Substitutions in a minibinder against a STAS/SEC14 domain-containing protein

Target, from Sphingomonadaceae, possibly one domain of a longer protein: MPDCHYALTFRPDLRLMDVAWHRHFTVNDVAAYARACWTEFDRHGFYPGYLLRMDMSRSAIQPQNALAMFRTHFAGFPQARRIAIVTASALARLQVQREMTQSYLQIFDRADTAFAWLTQDVAAVA

Starting minibinder, 94 residues: MTYEELKNLSEEELEEFLENDPKEFVDIFLDNGSFDELRKLLRKYNEDDHAEKVVEEMKDYKKNGAPDDEKSRIALQFIGIDLIDVIYQMRRNQ

Backbone model:
Amino acid sequence: MPDCHYALTFRPDLRLMDVAWHRHFTVNDVAAYARACWTEFDRHGFYPGYLLRMDMSRSAIQPQNALAMFRTHFAGFPQARRIAIVTASALARLQVQREMTQSYLQIFDRADTAFAWLTQDVAAVA
Amino acid sequence: MTYEELKNLSEEELEEFLENDPKEFVDIFLDNGSFDELRKLLRKYNEDDHAEKVVEEMKDYKKNGAPDDEKSRIALQFIGIDLIDVIYQMRRNQ
Repeated sequence: MPDCHYALTFRPDLRLMDVAWHRHFTVNDVAAYARACWTEFDRHGFYPGYLLRMDMSRSAIQPQNALAMFRTHFAGFPQARRIAIVTASALARLQVQREMTQSYLQIFDRADTAFAWLTQDVAAVA
Repeated sequence: MTYEELKNLSEEELEEFLENDPKEFVDIFLDNGSFDELRKLLRKYNEDDHAEKVVEEMKDYKKNGAPDDEKSRIALQFIGIDLIDVIYQMRRNQ
């Protein structure tokens, strides 16, 4: 079987949806990925105000027509409290900045700094 | 660099090239053949509307050139992203 295009993990203890992309998506790959995200989000009992980490550091740049499909399939997806994108790629940064304009989104070079930023309120409150 | 050499670069090398030298990257595709040939190649892996959009962007670039500024550099990088996708899809469908 071909390798999966992504890894999707939910951490209910942190209210964290943790995503890693492993390669570029075709239009059909996006549809399957979106179904998994919608299904697993609901199955794990998540709701708006969750934390999202998207690790794009190991994937190739995504084609523009796949980005259009991401917009279509994720319309209405529950709103995260914070979104951390992980990439060291200047091209990926440009794509994210053009496609995702949320004020609660930040881009990081490393997954560990992204995680620290996402969970900062947990440490401060606890 | 030739189109054939470009097609054989790794994903990391292709993206680094496009990041650093977007004008040169796009020019390799322009020099490879006619716009009819480019359109045919794009349509093999893309919807007709998207293929036409990319062809029209490349025609505009060829006709008007690109100023040596950040806006034009970014525009060429986005054209190049769609061209890189053709290479990735060719490899995936070998």

The site combines target loops, carrying His24, Thr26, Ala60, Ile61 and Pro63, with helical positions: polar Gln64 and Asn65, nonpolar Ala90, Leu91 and Leu94, then Gln95 and Arg98. The starting binder meets it mainly through helices 2 and 6. All structures and binding outcomes here are computed predictions, not laboratory measurements. Each trial makes substitutions in the reference, the best design so far, and is compared with it.

Trial 1. With p.Phe78Asp, p.Ile81His and p.Tyr88Phe, predicted affinity decreases sharply. In the reference, these helix 6 residues cover much of the site: Phe78 touches target Leu94, Gln95 and Arg98, Ile81 touches target Ile61 and Gln95, and Tyr88 touches target His24 and Ala60. The variant has no reliable placement. Making two hydrophobic interface residues polar is a plausible cause, but the three effects cannot be separated.

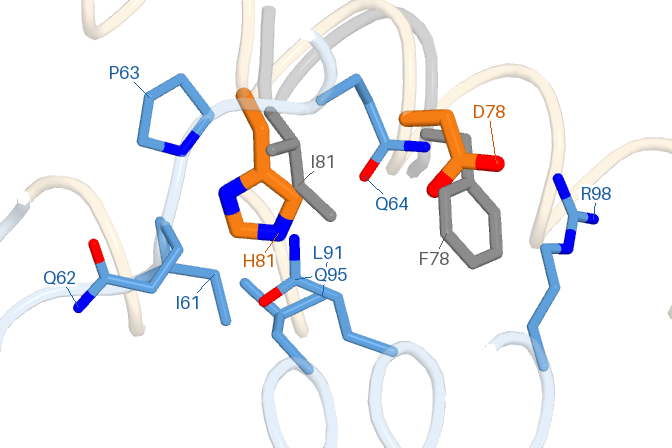
Binder p.Ile81His and p.Phe78Asp overlaid on the reference pose near target Ile61, Gln95 and Arg98, with old side chains gray, new ones orange and target residues blue. In every panel, a dashed line is a polar contact in that particular model; the description keeps to bonds found in a majority of the models.

Trial 2. The substitution p.Glu15Asp weakens predicted binding. Binder Glu15, in helix 2, lies against target Ala60 and Ile61 and hydrogen-bonds to the Ile61 backbone. Aspartate keeps the charge but is one methylene shorter, so it may fall short of that bond, although the variant's pose is too uncertain to tell.

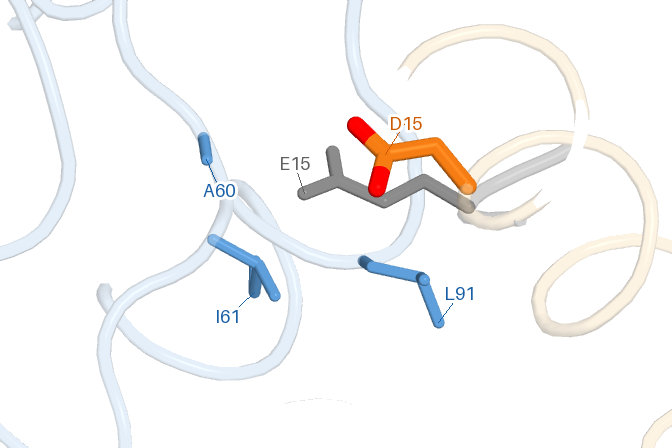
Binder p.Glu15Asp overlaid on the reference pose beside target Ala60, Ile61 and Leu91.

Trial 3. With p.Gln77Leu, predicted affinity is essentially unchanged. This helix 6 position shifts its contact from target Leu91 to Leu94, and binder Arg92 gains a hydrogen bond to target His24. Leucine suits the nonpolar surface, but exchanging one contact for another apparently adds little. The starting design remains the reference.

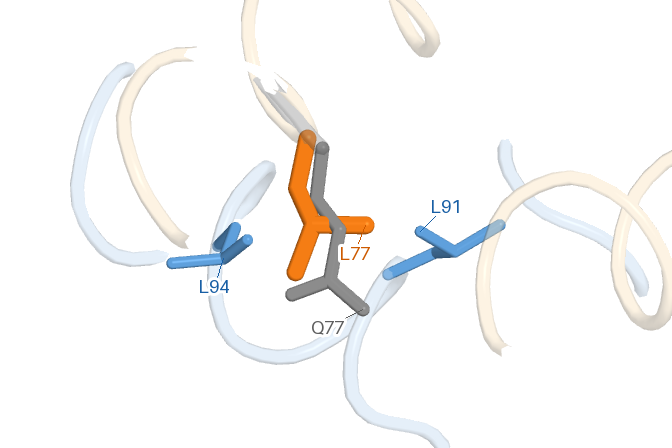
Binder p.Gln77Leu beside target Leu91 and Leu94, with the old binder overlaid on the new pose.

Trial 4. Combining p.Gln77Leu, p.Phe78Leu and p.Arg92Tyr yields a large predicted gain. Binder Leu77 again meets target Leu94, while Leu78 keeps only Arg98 among the phenylalanine's target partners. Binder Arg92 had contacted target His5 and Thr26 and formed a salt bridge with Asp29; Tyr92 instead rests against target His24. Binder Asp85 and Asn93 gain hydrogen bonds to the target's Gln64 backbone and Asn65, respectively. Since Leu77 alone was neutral, the gain probably needs at least one of the other substitutions, perhaps by letting helix 6 settle differently. All three enter the reference.

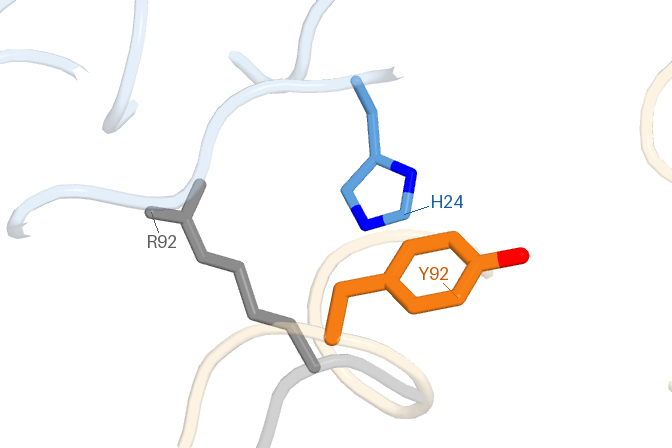
Binder p.Arg92Tyr beside target His24, with the old binder overlaid on the new pose.

Trial 5. The variant with p.Leu18Trp, p.Asp82Asn and p.Tyr92Thr comes out behind in the prediction. In helix 2, Trp18 touches target Leu91 as leucine did. Neutral Asn82 loses the aspartate's salt bridge to target Arg98, and small Thr92 no longer reaches target His24. Either loss could outweigh the few contacts gained elsewhere, and the bulkier tryptophan may also contribute.

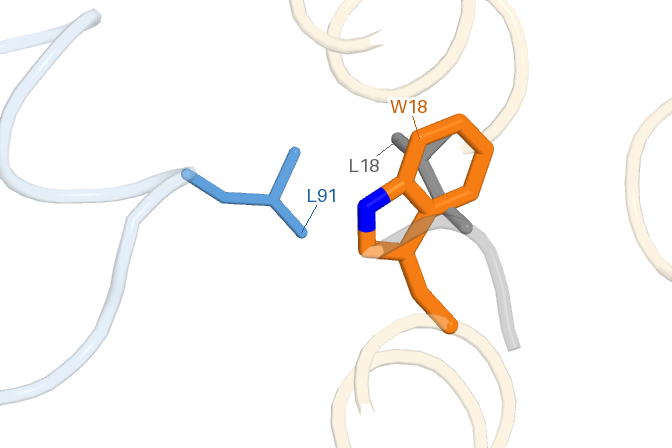
Binder p.Leu18Trp beside target Leu91.

Trial 6. Predicted affinity increases with p.Gly33Leu and p.Asp85Gly. Binder loop position 33 has no lasting target contact in either form. In helix 6, Asp85 had touched target Gln64 and hydrogen-bonded to its backbone, whereas Gly85 only grazes Pro63. Elsewhere, binder His50 reaches target Gln64, Tyr88 reaches target His24, and the Tyr45 backbone bonds to target Asn65, though two other contacts disappear. Removing a side chain may let the surfaces fit more closely, but Leu33 could also act through the binder's fold. Both are carried forward.

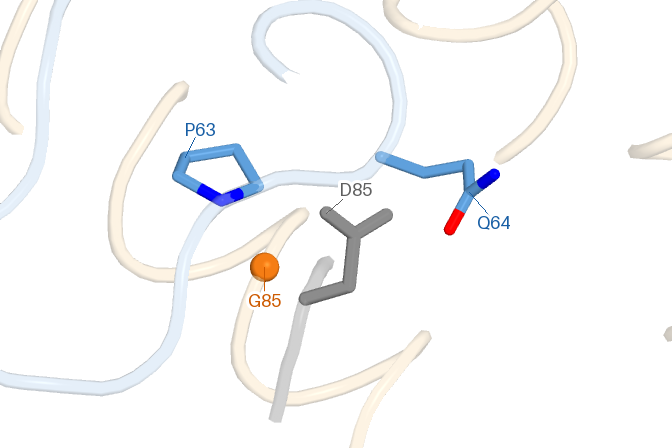
Binder p.Asp85Gly beside target Pro63 and Gln64.

Trial 7. The pair p.Tyr45Trp and p.Gly85Leu makes predicted binding much weaker. Binder Trp45, in helix 4, only brushes target Gln64 and Asn65, losing the backbone hydrogen bond to Asn65. Leu85 contacts target Ile61, Pro63 and Gln64, far more than glycine did, but binder His50 leaves target Gln64, and binder Ile74 and Leu78 leave target Leu94. The added bulk at either position may displace neighbouring parts of the interface.

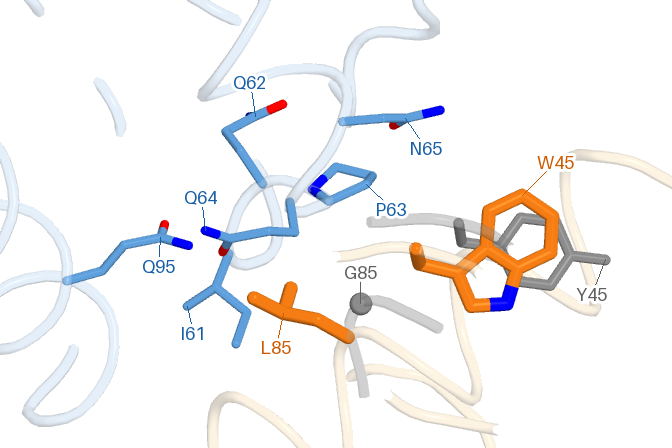
Binder p.Gly85Leu and p.Tyr45Trp near target Ile61, Pro63, Gln64 and Asn65.

Trial 8. With p.Asn46Leu alone, the design comes out ahead in the prediction. In this binder loop, asparagine only skimmed target Gln64 and Asn65; leucine sits against Gln64, plausibly covering the nonpolar stem of its side chain. Binder Ile81 regains target Leu94, and the binder's terminal Gln94 contacts target Thr26 and Asn65. Hydrogen bonds from binder Tyr45 and Gln89 to target Asn65 are lost, suggesting that improved packing more than compensates. Leu46 joins the reference.

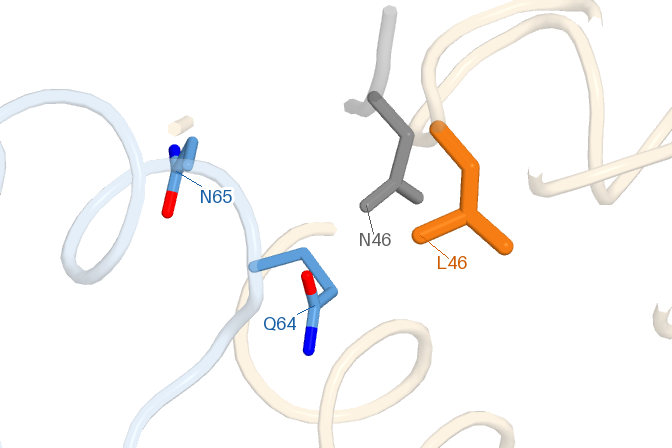
Binder p.Asn46Leu beside target Gln64 and Asn65.

Trial 9. A large predicted loss follows p.Tyr88Asn. The binder's tyrosine spans target Ala60, Ile61 and Pro63, a nonpolar stretch well suited to an aromatic ring, while the small, polar asparagine holds no stable contact. Binder Glu15 also loses target Ala60, Glu19 loses target Ala90 and Gln94 loses target Thr26, so the ring probably helps position the wider interface.

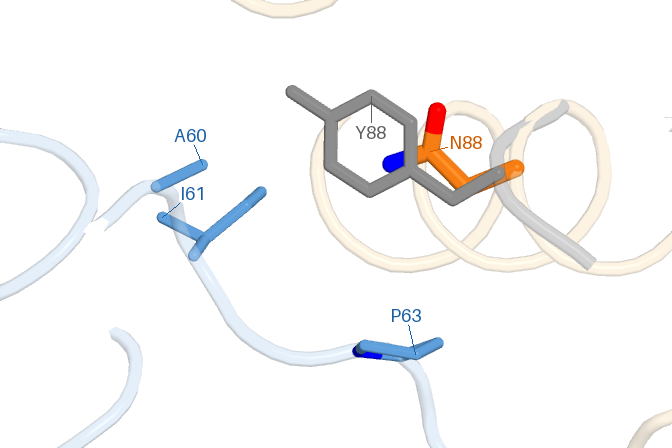
Binder p.Tyr88Asn beside target Ala60, Ile61 and Pro63.

Trial 10. Together, p.Glu19Arg and p.Leu78Val decrease predicted affinity. Binder Glu19, in helix 2, lay against target Ala90 and Leu91; arginine only grazes Ala90. Val78 retains the contact with target Arg98, but neighbouring Leu77 loses target Leu91. Poorer coverage of Leu91 may explain the result, as may valine's lower helix propensity, and neither substitution is isolated.

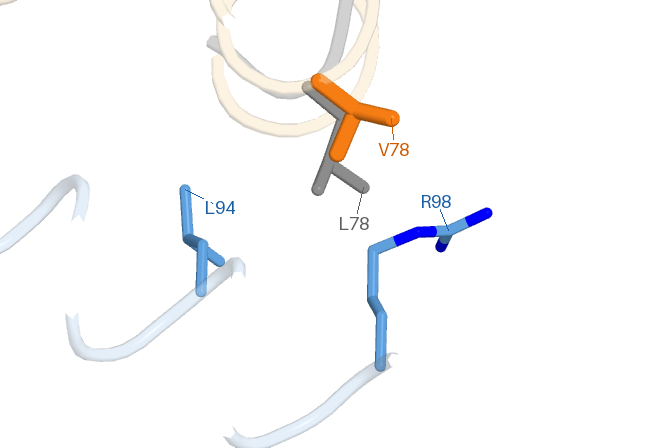
Binder p.Leu78Val beside target Leu94 and Arg98.

Trial 11. Predicted binding is weaker with p.Glu11Asp, p.Asp82Thr and p.Gln94Arg. In helix 2, Asp11 keeps the glutamate's hydrogen bond to target His24 but loses its contact with Ala60. Thr82 gives up the salt bridge to target Arg98, which now has the positively charged binder Lys53 nearby. Binder Arg94 loses the glutamine's contacts with target Thr26 and Asn65, including a hydrogen bond. Any of these changes could contribute.

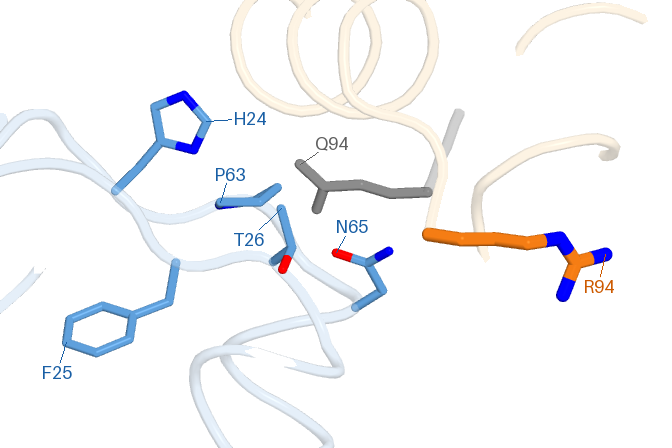
Binder p.Gln94Arg near target His24, Thr26 and Asn65.

Trial 12. The combination of p.Asp36Glu and p.Leu46Tyr gives a predicted loss. Binder position 36, in helix 4, makes no persistent target contact either way. Tyr46 extends the leucine's contact with target Gln64 to Asn65, and binder Gln89 gains a hydrogen bond there. However, binder Glu19, Ile81 and Gln94 lose target Ala90, Leu94 and Asn65, respectively. The larger ring may shift the binder, though an indirect effect of Glu36 remains possible.

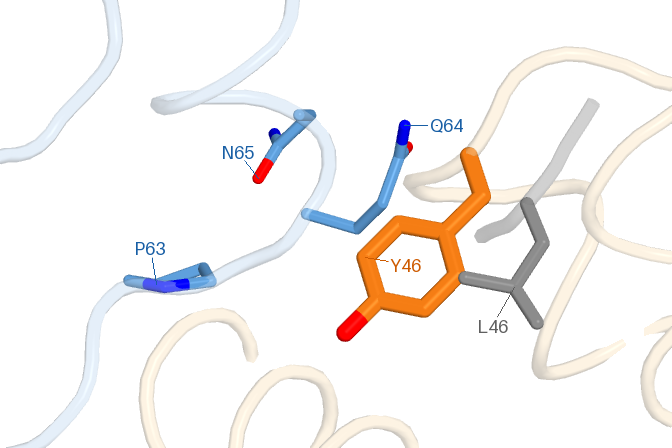
Binder p.Leu46Tyr beside target Pro63, Gln64 and Asn65.

Trial 13. The substitution p.Ile74Val leaves predicted binding about level. Shortening this helix 6 side chain reduces its packing against target Leu94 to a light touch, and binder Gln94 loses its packing against target Asn65. Neither contact seems decisive, and the reference keeps Ile74.

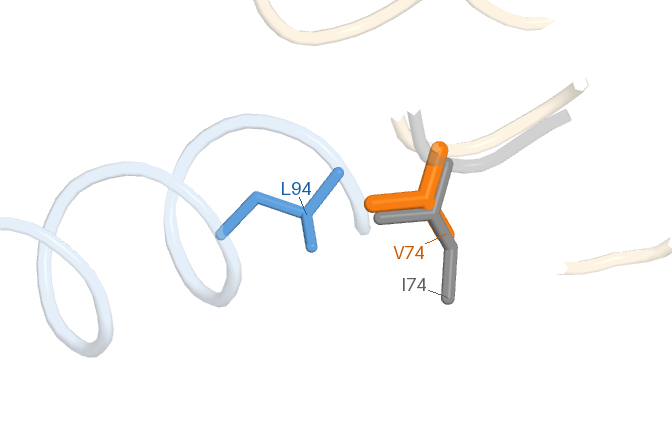
Binder p.Ile74Val beside target Leu94.

Trial 14. With p.Tyr88Trp, predicted affinity decreases. Where tyrosine sat against target Ala60, Ile61 and Pro63, the larger ring only brushes His24, Ile61 and Pro63. Binder Glu19 and Ile81 also lose target Ala90 and Leu94. The penalty is milder than with asparagine, suggesting that an aromatic residue helps here but its shape must also fit.

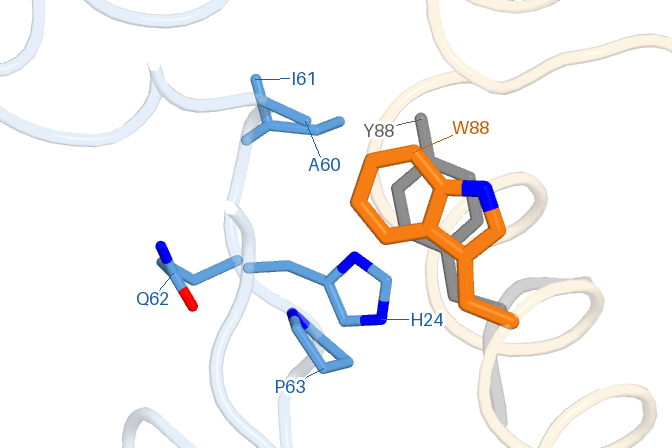
Binder p.Tyr88Trp near target His24, Ala60, Ile61 and Pro63.

Trial 15. The variant carrying p.Glu11Leu and p.Gly85Asp falls far behind in the prediction. Binder Leu11 touches target His24 but cannot keep the glutamate's hydrogen bond, and it loses Ala60. Asp85 contacts target Pro63 and Gln64 and bonds to the Gln64 backbone, while binder His50, Tyr88 and Gln89 lose target Gln64, Ala60 and Pro63, respectively. Crowding at position 85 and the lost bond at position 11 are both plausible causes.

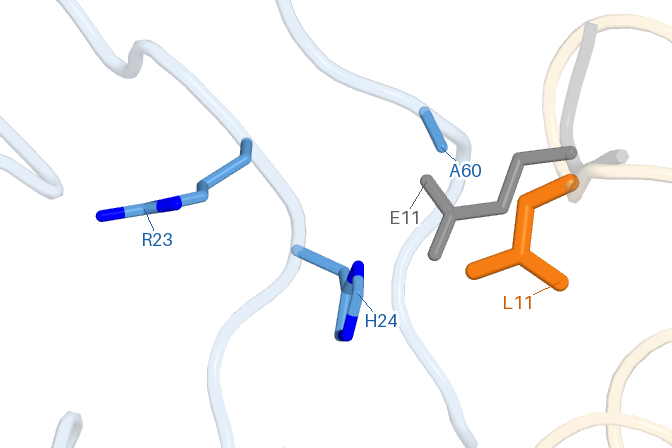
Binder p.Glu11Leu near target Arg23, His24 and Ala60.

Trial 16. With p.Glu15Tyr, p.Gln89Arg and p.Gln94Arg, predicted affinity drops steeply. The original binder residues all form hydrogen bonds: Glu15 to the target's Ile61 backbone, Gln89 in helix 6 to the Asn65 backbone, and Gln94 to Asn65. Larger replacements may disrupt these bonds and the surrounding packing, but no dependable pose emerges to show which matters.

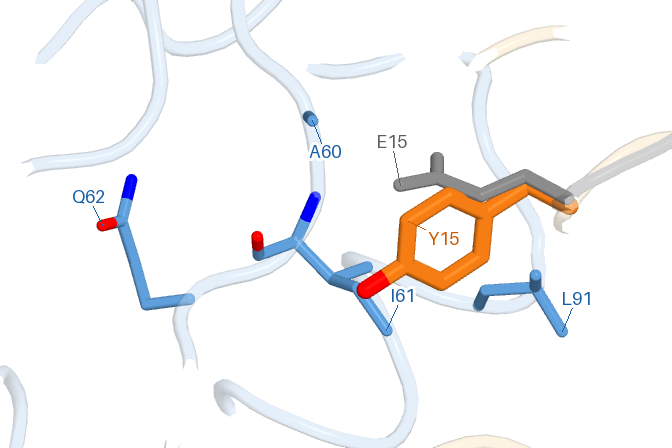
Binder p.Glu15Tyr overlaid on the reference pose beside target Ala60, Ile61 and Leu91.

Trial 17. On its own, p.Gly85Asp produces a large predicted loss. Where glycine only grazed target Pro63, aspartate contacts and hydrogen-bonds to Gln64. Yet binder Leu77 loses target Leu91, and binder Gln94 loses its packing against target Thr26 and Asn65. This supports a role for glycine in the gain of trial 6. Together with the Leu85 variant, it suggests that a side chain here gains local contacts at the expense of overall fit.

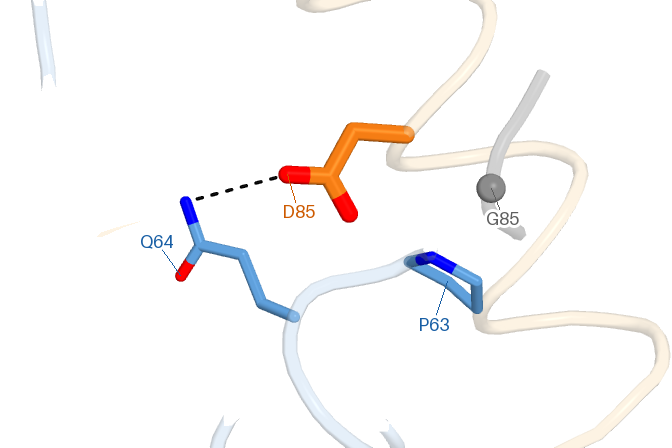
Binder p.Gly85Asp beside target Pro63 and Gln64.

The best design is that of trial 8, carrying p.Gly33Leu, p.Asn46Leu, p.Gln77Leu, p.Phe78Leu, p.Asp85Gly and p.Arg92Tyr. Its predicted binding is much stronger than the starting design's, and its interface is modelled with confidence.

Final sequence: MTYEELKNLSEEELEEFLENDPKEFVDIFLDNLSFDELRKLLRKYLEDDHAEKVVEEMKDYKKNGAPDDEKSRIALLLIGIDLIGVIYQMRYNQ

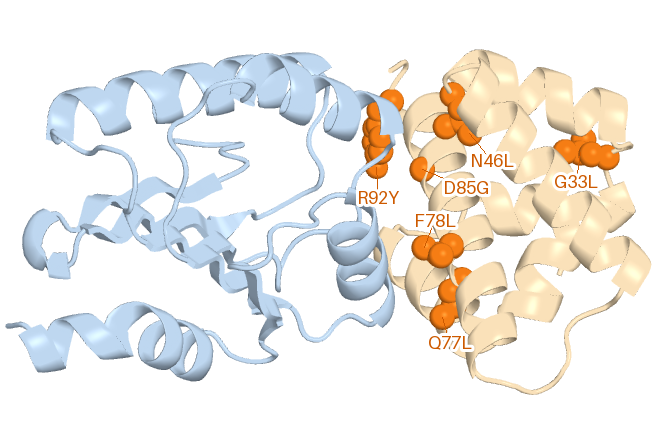
The final complex, with the target pale blue, the binder pale orange and side chains that differ from the start as orange spheres.

For this target, the predictions favor a close fit along the stretch from Ala60 to Asn65. Single substitutions give the clearest guidance on the binder: glutamate at 15 to reach the target's Ile61 backbone, leucine at 46 against target Gln64, glycine at 85 beside target Pro63, and tyrosine at 88 across target Ala60, Ile61 and Pro63. Binder Leu18, Leu77 and Ile81 provide nonpolar cover for target Leu91 and Leu94, while position 74 tolerates valine.

Evidence from combined substitutions is less certain, but favors keeping binder Leu78 and Asp82 at target Arg98, Glu11 and Tyr92 at target His24, Glu19 at target Ala90 and Leu91, and Gln89 and Gln94 at target Asn65. The predictions argue against shortening Glu15, replacing Tyr88 with asparagine or tryptophan, and filling position 85 with aspartate or probably leucine, even when the new side chain makes contacts of its own.